Engineer: The target is a type II toxin-antitoxin system RelE family toxin from Nonomuraea glycinis.

Target sequence: MTLRTIIWEPPTHEIATQMPERVRRLLLTLVADLATGPIPPKDALSDAHIPEAYEIHTSQLTVKFTIYDDEVRVLVLRSNS

Starting nanobody, numbered sequentially: QVQLQESGGGLVQAGGSLRLSCATSTHTFSTQYMAWFRQAPGKEREFVAVLQWSGEFTDYANSVKNRFTISRDNAKNTVYLQMNSLKPEDTAVYYCAAGEYPVRLSSASSYKNWGQGTQVTVSS

Analyst: All structures and binding outcomes here are computed predictions rather than measurements.

Engineer: What does E56G + Y101P + P102Y do to the nanobody?

Analyst: It is predicted to impair binding severely, leaving no reliable pose. Glycine cannot keep CDR2 Glu56's salt bridge to target Arg25. In CDR3, Tyr101 lay against target Pro40 and Pro41, and Pro102 against target Leu34 and Ile56. Any of the three changes could be responsible.

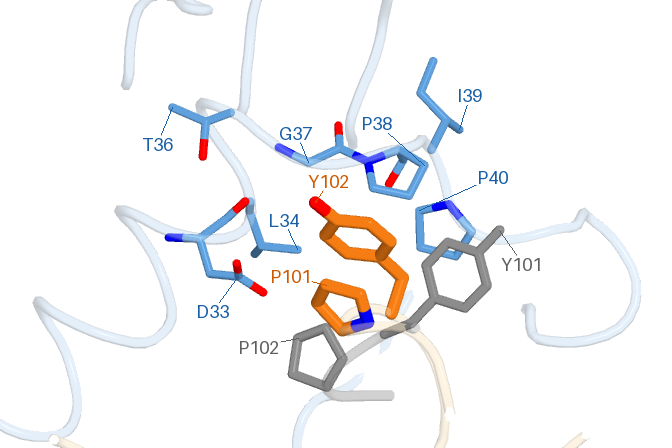
P102Y and Y101P overlaid on the earlier pose near target Leu34 and Pro40, with old side chains gray, new ones orange and target residues blue. Dashes in these pictures mark polar contacts in a single prediction; only those that persist from model to model count as bonds in the text.

Engineer: And E56K alone?

Analyst: It scores far below the starting design, with no dependable placement. Lysine puts a positive charge where glutamate paired with target Arg25, probably turning attraction into repulsion.

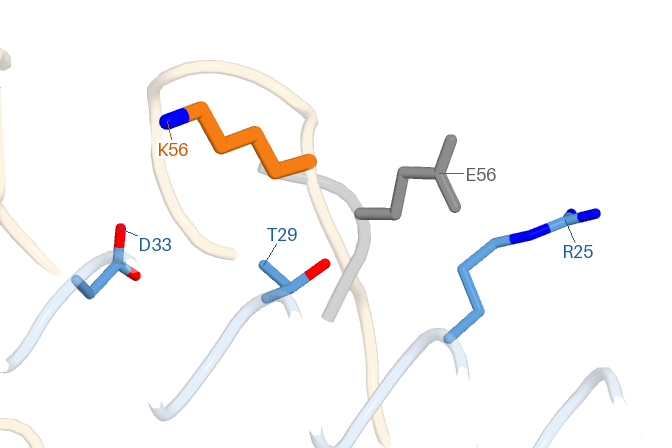
E56K with target Arg25, Thr29 and Asp33.

Engineer: How does Q32N + Q52N + Y101D fare?

Analyst: The predicted effect is negative. In CDR1, residue 32 gives up its hydrogen bond to target Asp33 and only grazes Pro38. In CDR2, residue 52 switches its hydrogen bonding from target Thr29 to Asp33. Binder Asp101 reaches target Pro40 but not Pro41. Binder Arg104 gains a salt bridge to target Asp43, while Glu56 loses its own. No single mutation can be blamed.

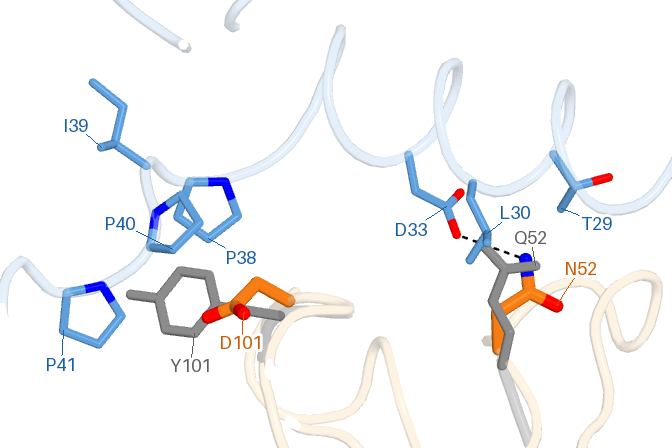
Y101D and Q52N with target Thr29, Asp33, Pro40 and Pro41.

Engineer: What about F29S?

Analyst: Predicted binding is essentially unchanged, so the starting design stays. Phe29 in CDR1 rested on target Pro38, and serine makes no lasting contact, suggesting that the ring contributes little.

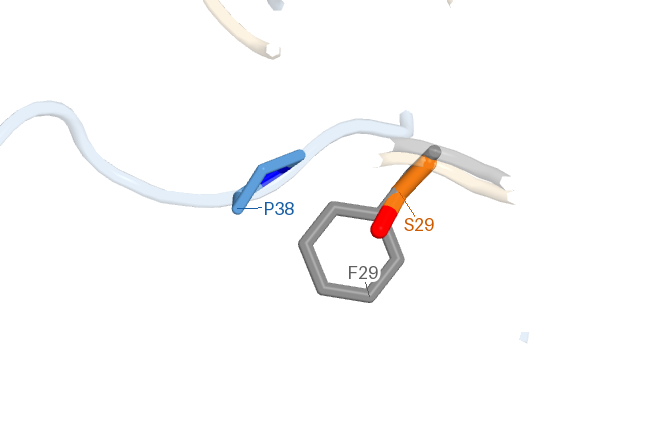
F29S with target Pro38.

Engineer: What happens with E56D?

Analyst: It is expected to hurt binding badly, and the pose becomes uncertain. Aspartate keeps the charge but is one carbon shorter, so reach toward target Arg25 may matter too.

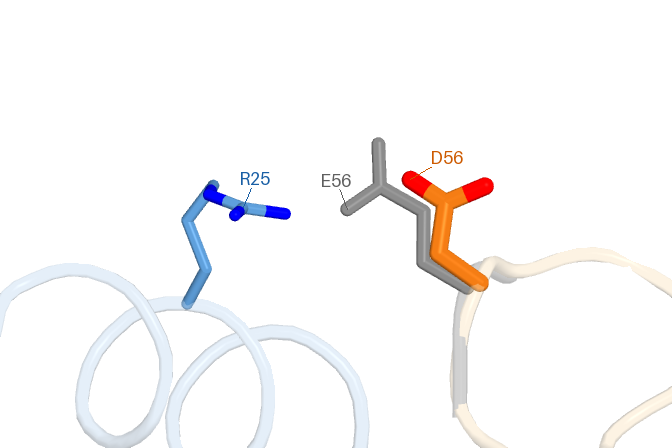
E56D overlaid on the earlier pose beside target Arg25.

Engineer: And F29H + F57L + Y101M?

Analyst: That is predicted to improve binding and becomes the running best. Flexible, nonpolar Met101 covers target Pro38 as well as Pro40 and Pro41. Leu57 in CDR2 stays against target Thr58 and trades Leu30 for Leu26, while binder His29 has no steady partner. New hydrogen bonds join binder Gln52 to target Asp33, and the backbone at binder Thr58 to target Gln60. Better nonpolar fit is plausible, but the credit is shared.

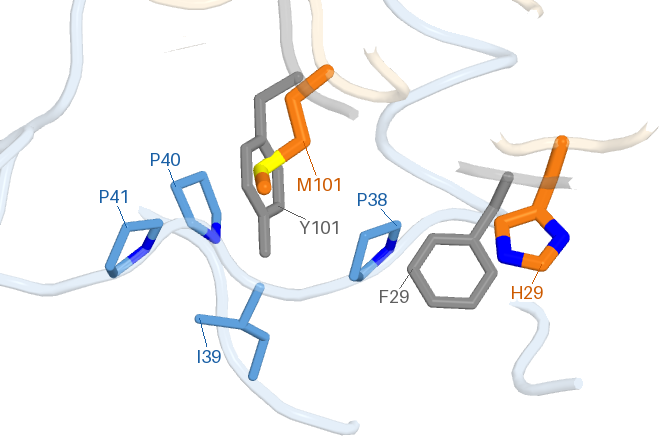
Y101M and F29H with target Pro38, Pro40 and Pro41.

Engineer: On that design, what does Q32N + Q52N + M101Y do?

Analyst: It scores far below the running best and yields no trustworthy pose. Both binder glutamines hydrogen-bonded to target Asp33, and Gln52 also to Thr29. Shortening them while replacing the methionine on the target's prolines may disturb too much together.

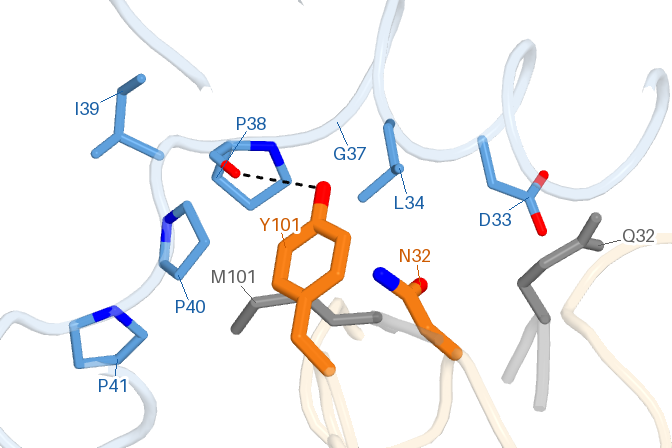
M101Y and Q32N with target Asp33, Pro38, Pro40 and Pro41.

Engineer: How about Q52L + E56N + P102V?

Analyst: The predicted effect is strongly negative, with no settled complex. Leucine cannot make Gln52's side-chain hydrogen bonds, asparagine removes the charge beside target Arg25, and valine replaces the rigid ring against target Leu34 and Ile56. Their separate costs are unknown.

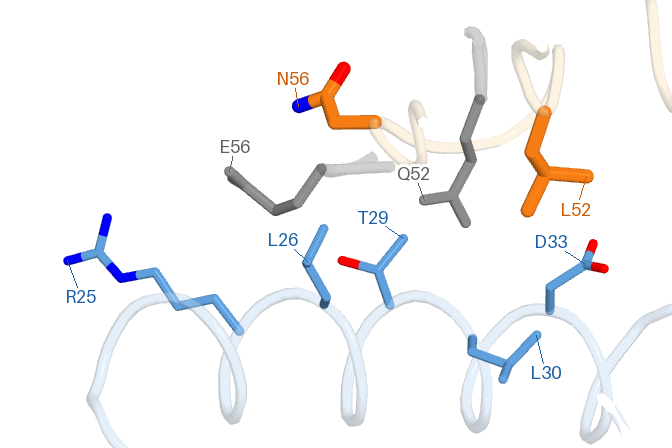
Q52L and E56N with target Arg25, Thr29 and Asp33.

Engineer: What comes of L57I + D59N + P102K?

Analyst: It is predicted to diminish binding sharply, and the docking is unreliable. Isoleucine changes the shape against target Leu26 and Thr58. Asparagine may alter CDR2 Asp59's hydrogen bonds to target Ser59, and lysine brings charge to Pro102's nonpolar patch.

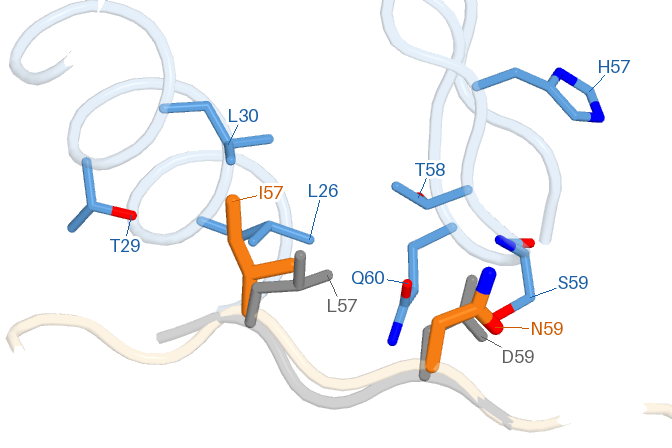
D59N and L57I overlaid on the earlier pose near target Leu26, Thr58 and Ser59.

Engineer: And R104M?

Analyst: It scores level with the running best and is not kept. Arg104 in CDR3 made a salt bridge and a backbone hydrogen bond with target Asp43. Methionine retains only the contact with target Ala44, so those polar links appear dispensable.

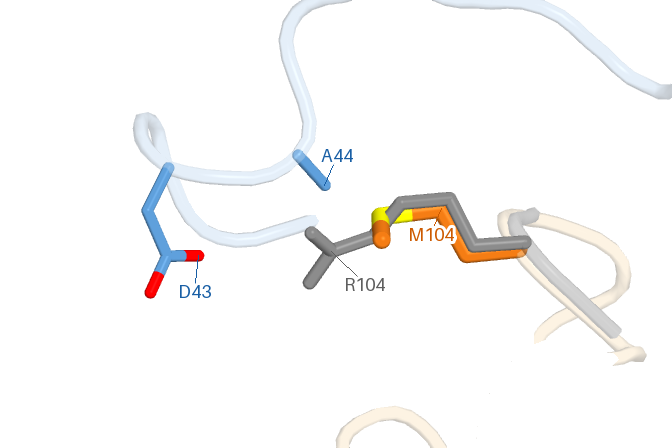
R104M with target Asp43 and Ala44.

Engineer: What does Q32N do by itself?

Analyst: It is predicted to boost binding and is carried forward. The shorter amide still hydrogen-bonds to target Asp33, now joined by binder Ser54, and binder Pro102 adds target Leu30. Binder Gln52 loses its bond to target Thr29's backbone, and Glu56 loses some packing but has a salt bridge to target Arg25. Asparagine may let the loops settle better around Asp33. The earlier setbacks involving Q32N therefore probably depended on the accompanying mutations.

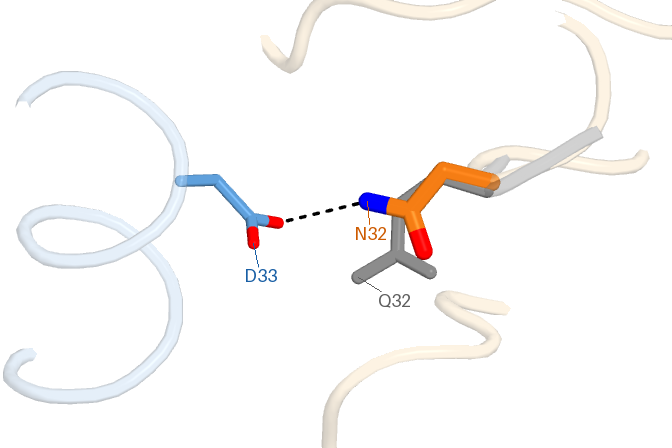
Q32N with target Asp33.

Engineer: How does D59G compare?

Analyst: It falls far below the new running best in the predictions, without a credible pose. Binder Asp59 lay against target Thr58 and hydrogen-bonded to both the side chain and backbone of Ser59. Glycine has no side chain for that job, likely releasing an anchor on this target loop.

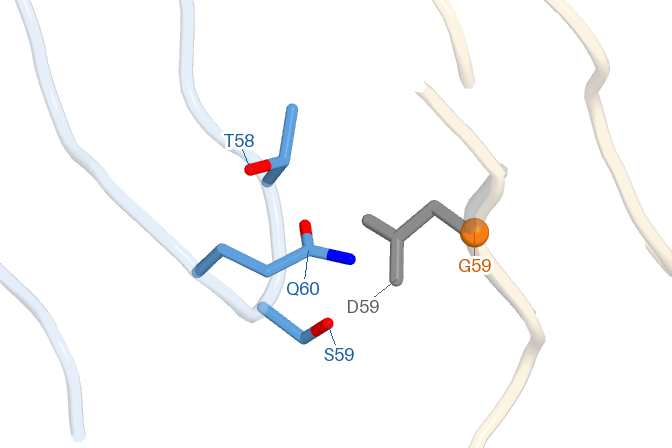
D59G overlaid on the earlier pose near target Thr58, Ser59 and Gln60.

Engineer: And S54N + E56G + V103G?

Analyst: That is expected to hurt binding greatly, and no clear pose emerges. It alters Ser54's hydrogen bond to target Asp33, removes the salt bridge to Arg25, and strips away CDR3 Val103's side chain from target Pro40 and Phe65. Each could contribute.

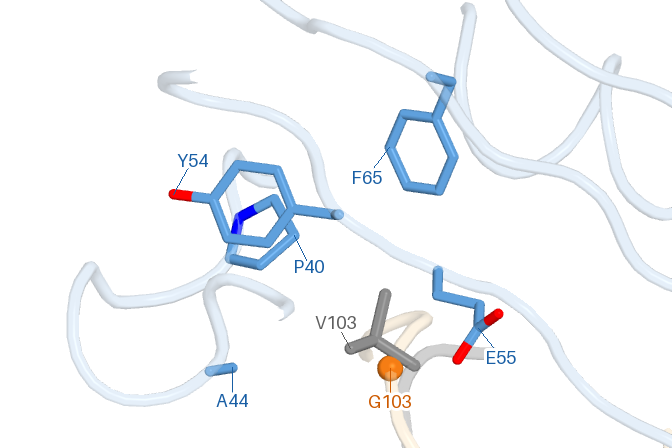
V103G overlaid on the earlier pose near target Pro40, Tyr54 and Phe65.

Engineer: What about M101P?

Analyst: The predicted effect is heavily negative, leaving the placement in doubt. Proline lacks methionine's reach across target Pro38, Pro40 and Pro41, and may also distort CDR3 beside binder Pro102.

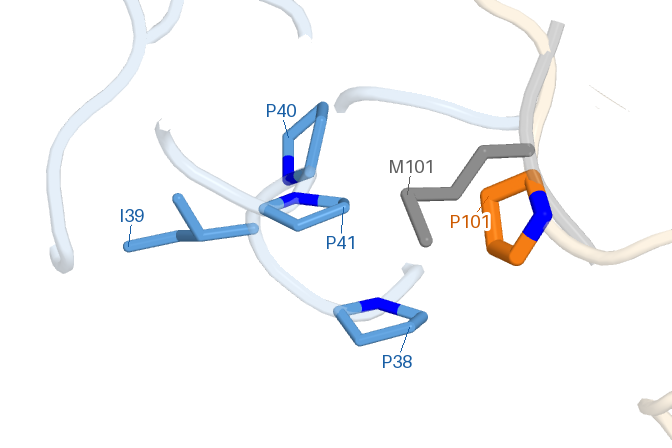
M101P with target Pro38, Pro40 and Pro41.

Engineer: And G55P?

Analyst: It scores far below the running best, with no reliable complex. Gly55 in CDR2 only brushes target Thr29, so contacts explain little. The loop may need a backbone shape that glycine allows and proline forbids.

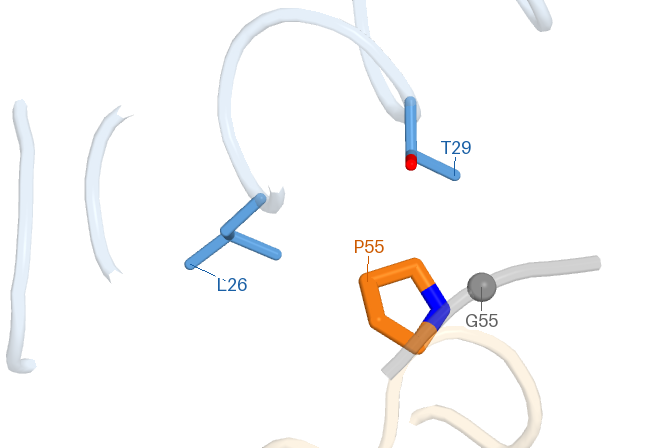
G55P with target Leu26 and Thr29.

Engineer: What does V103M do?

Analyst: It is predicted to impair binding markedly, and the pose is unresolved. Compact, branched valine sat against target Pro40 and Phe65. Methionine is also nonpolar but longer, which suggests limited room there.

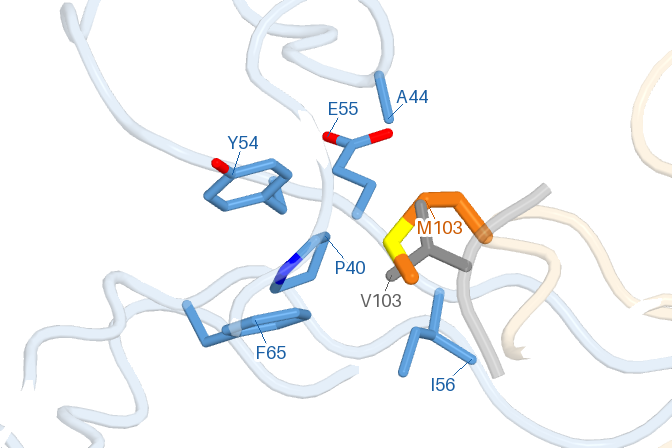
V103M with target Pro40, Tyr54 and Phe65.

Engineer: How does G55A + L57Y + P102H fare?

Analyst: Predicted binding drops steeply, with no convincing pose. All three add bulk: at binder Gly55, against target Leu26 and Thr58, and where binder Pro102 met target Leu30, Leu34 and Ile56. Crowding is possible, but its source is unclear.

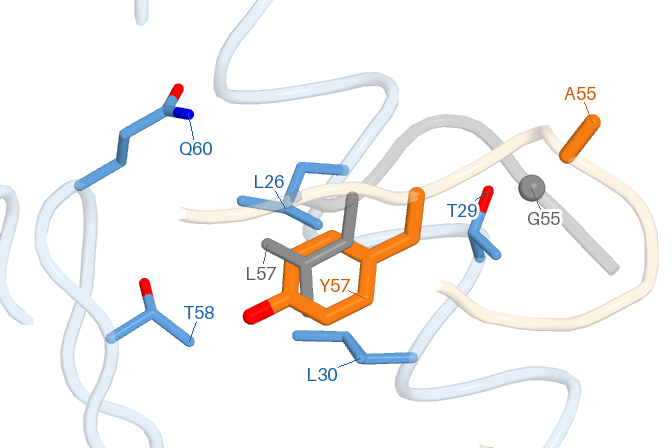
L57Y and G55A with target Leu26, Thr29 and Thr58.

Engineer: And N32Y?

Analyst: It is expected to hurt binding severely, and the binder has no well-defined position. A large ring replaces the small amide bonded to target Asp33, probably crowding the polar groups gathered there.

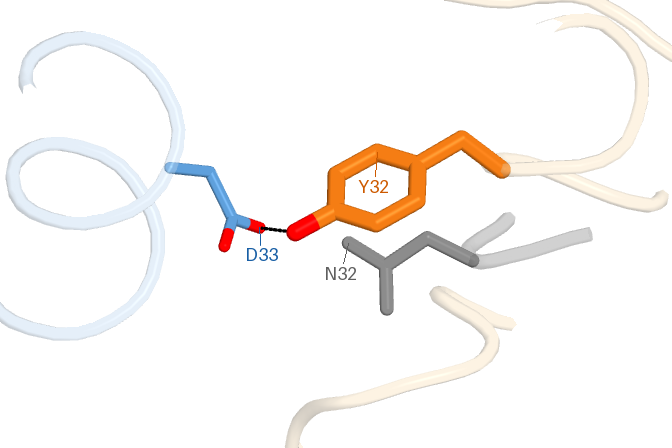
N32Y with target Asp33.

Engineer: What happens with E100A + M101F + V103P?

Analyst: This round scores far below the running best, in a different pose. CDR3 residue 100 shifts from target Pro38 to Pro41. Binder Phe101 lies against target Pro40, Ala44, Tyr54, Ile56 and Phe65, partly taking Val103's former place, while binder Pro103 forms a backbone hydrogen bond with target His57. The ring's broad contact apparently does not compensate for the rearrangement.

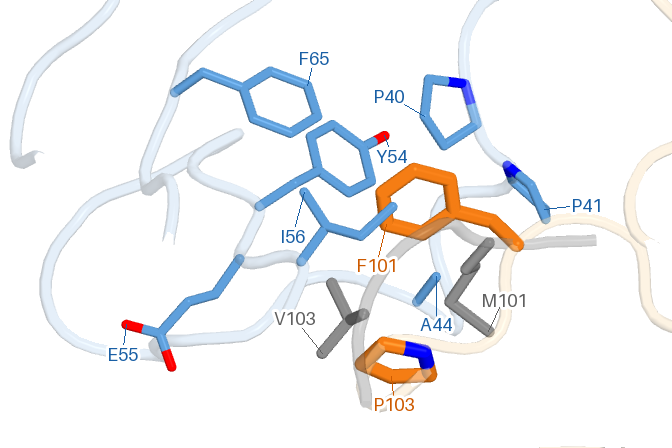
M101F and V103P near target Pro40, Tyr54 and Phe65, with the old binder overlaid on the new pose.

Engineer: Which design comes out best overall?

Analyst: The one carrying F29H + Q32N + F57L + Y101M, which scores far above the start and has a confidently predicted interface.

Final sequence: QVQLQESGGGLVQAGGSLRLSCATSTHTHSTNYMAWFRQAPGKEREFVAVLQWSGELTDYANSVKNRFTISRDNAKNTVYLQMNSLKPEDTAVYYCAAGEMPVRLSSASSYKNWGQGTQVTVSS

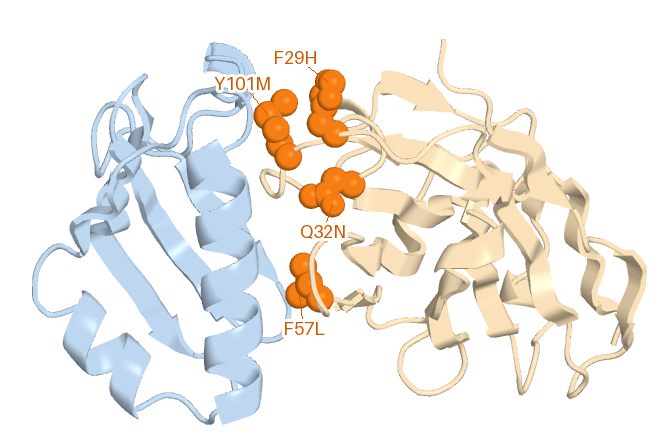
The final complex, with the target pale blue, the binder pale orange and side chains differing from the start as orange spheres.

Engineer: What does this target want from a binder?

Analyst: The predictions favor hydrogen-bonding side chains around target Asp33, supplied by binder Asn32, Tyr33, Gln52 and Ser54. They also favor full-length glutamate at binder position 56 for target Arg25, and aspartate at 59 for target Ser59.

The nonpolar surfaces seem to want closely fitted side chains: binder Met101 across the target's proline-rich loop, Val103 against target Pro40 and Phe65, Pro102 against target Leu30, Leu34 and Ile56, and Leu57 against target Leu26 and Thr58. Support for Pro102 and Leu57 comes only from combined mutations.

Binder positions 29 and 104 look tolerant. The predictions argue against shortening or reversing the charge of Glu56, removing Asp59's side chain, placing tyrosine at 32 or methionine at 103, and putting proline at 55 or 101.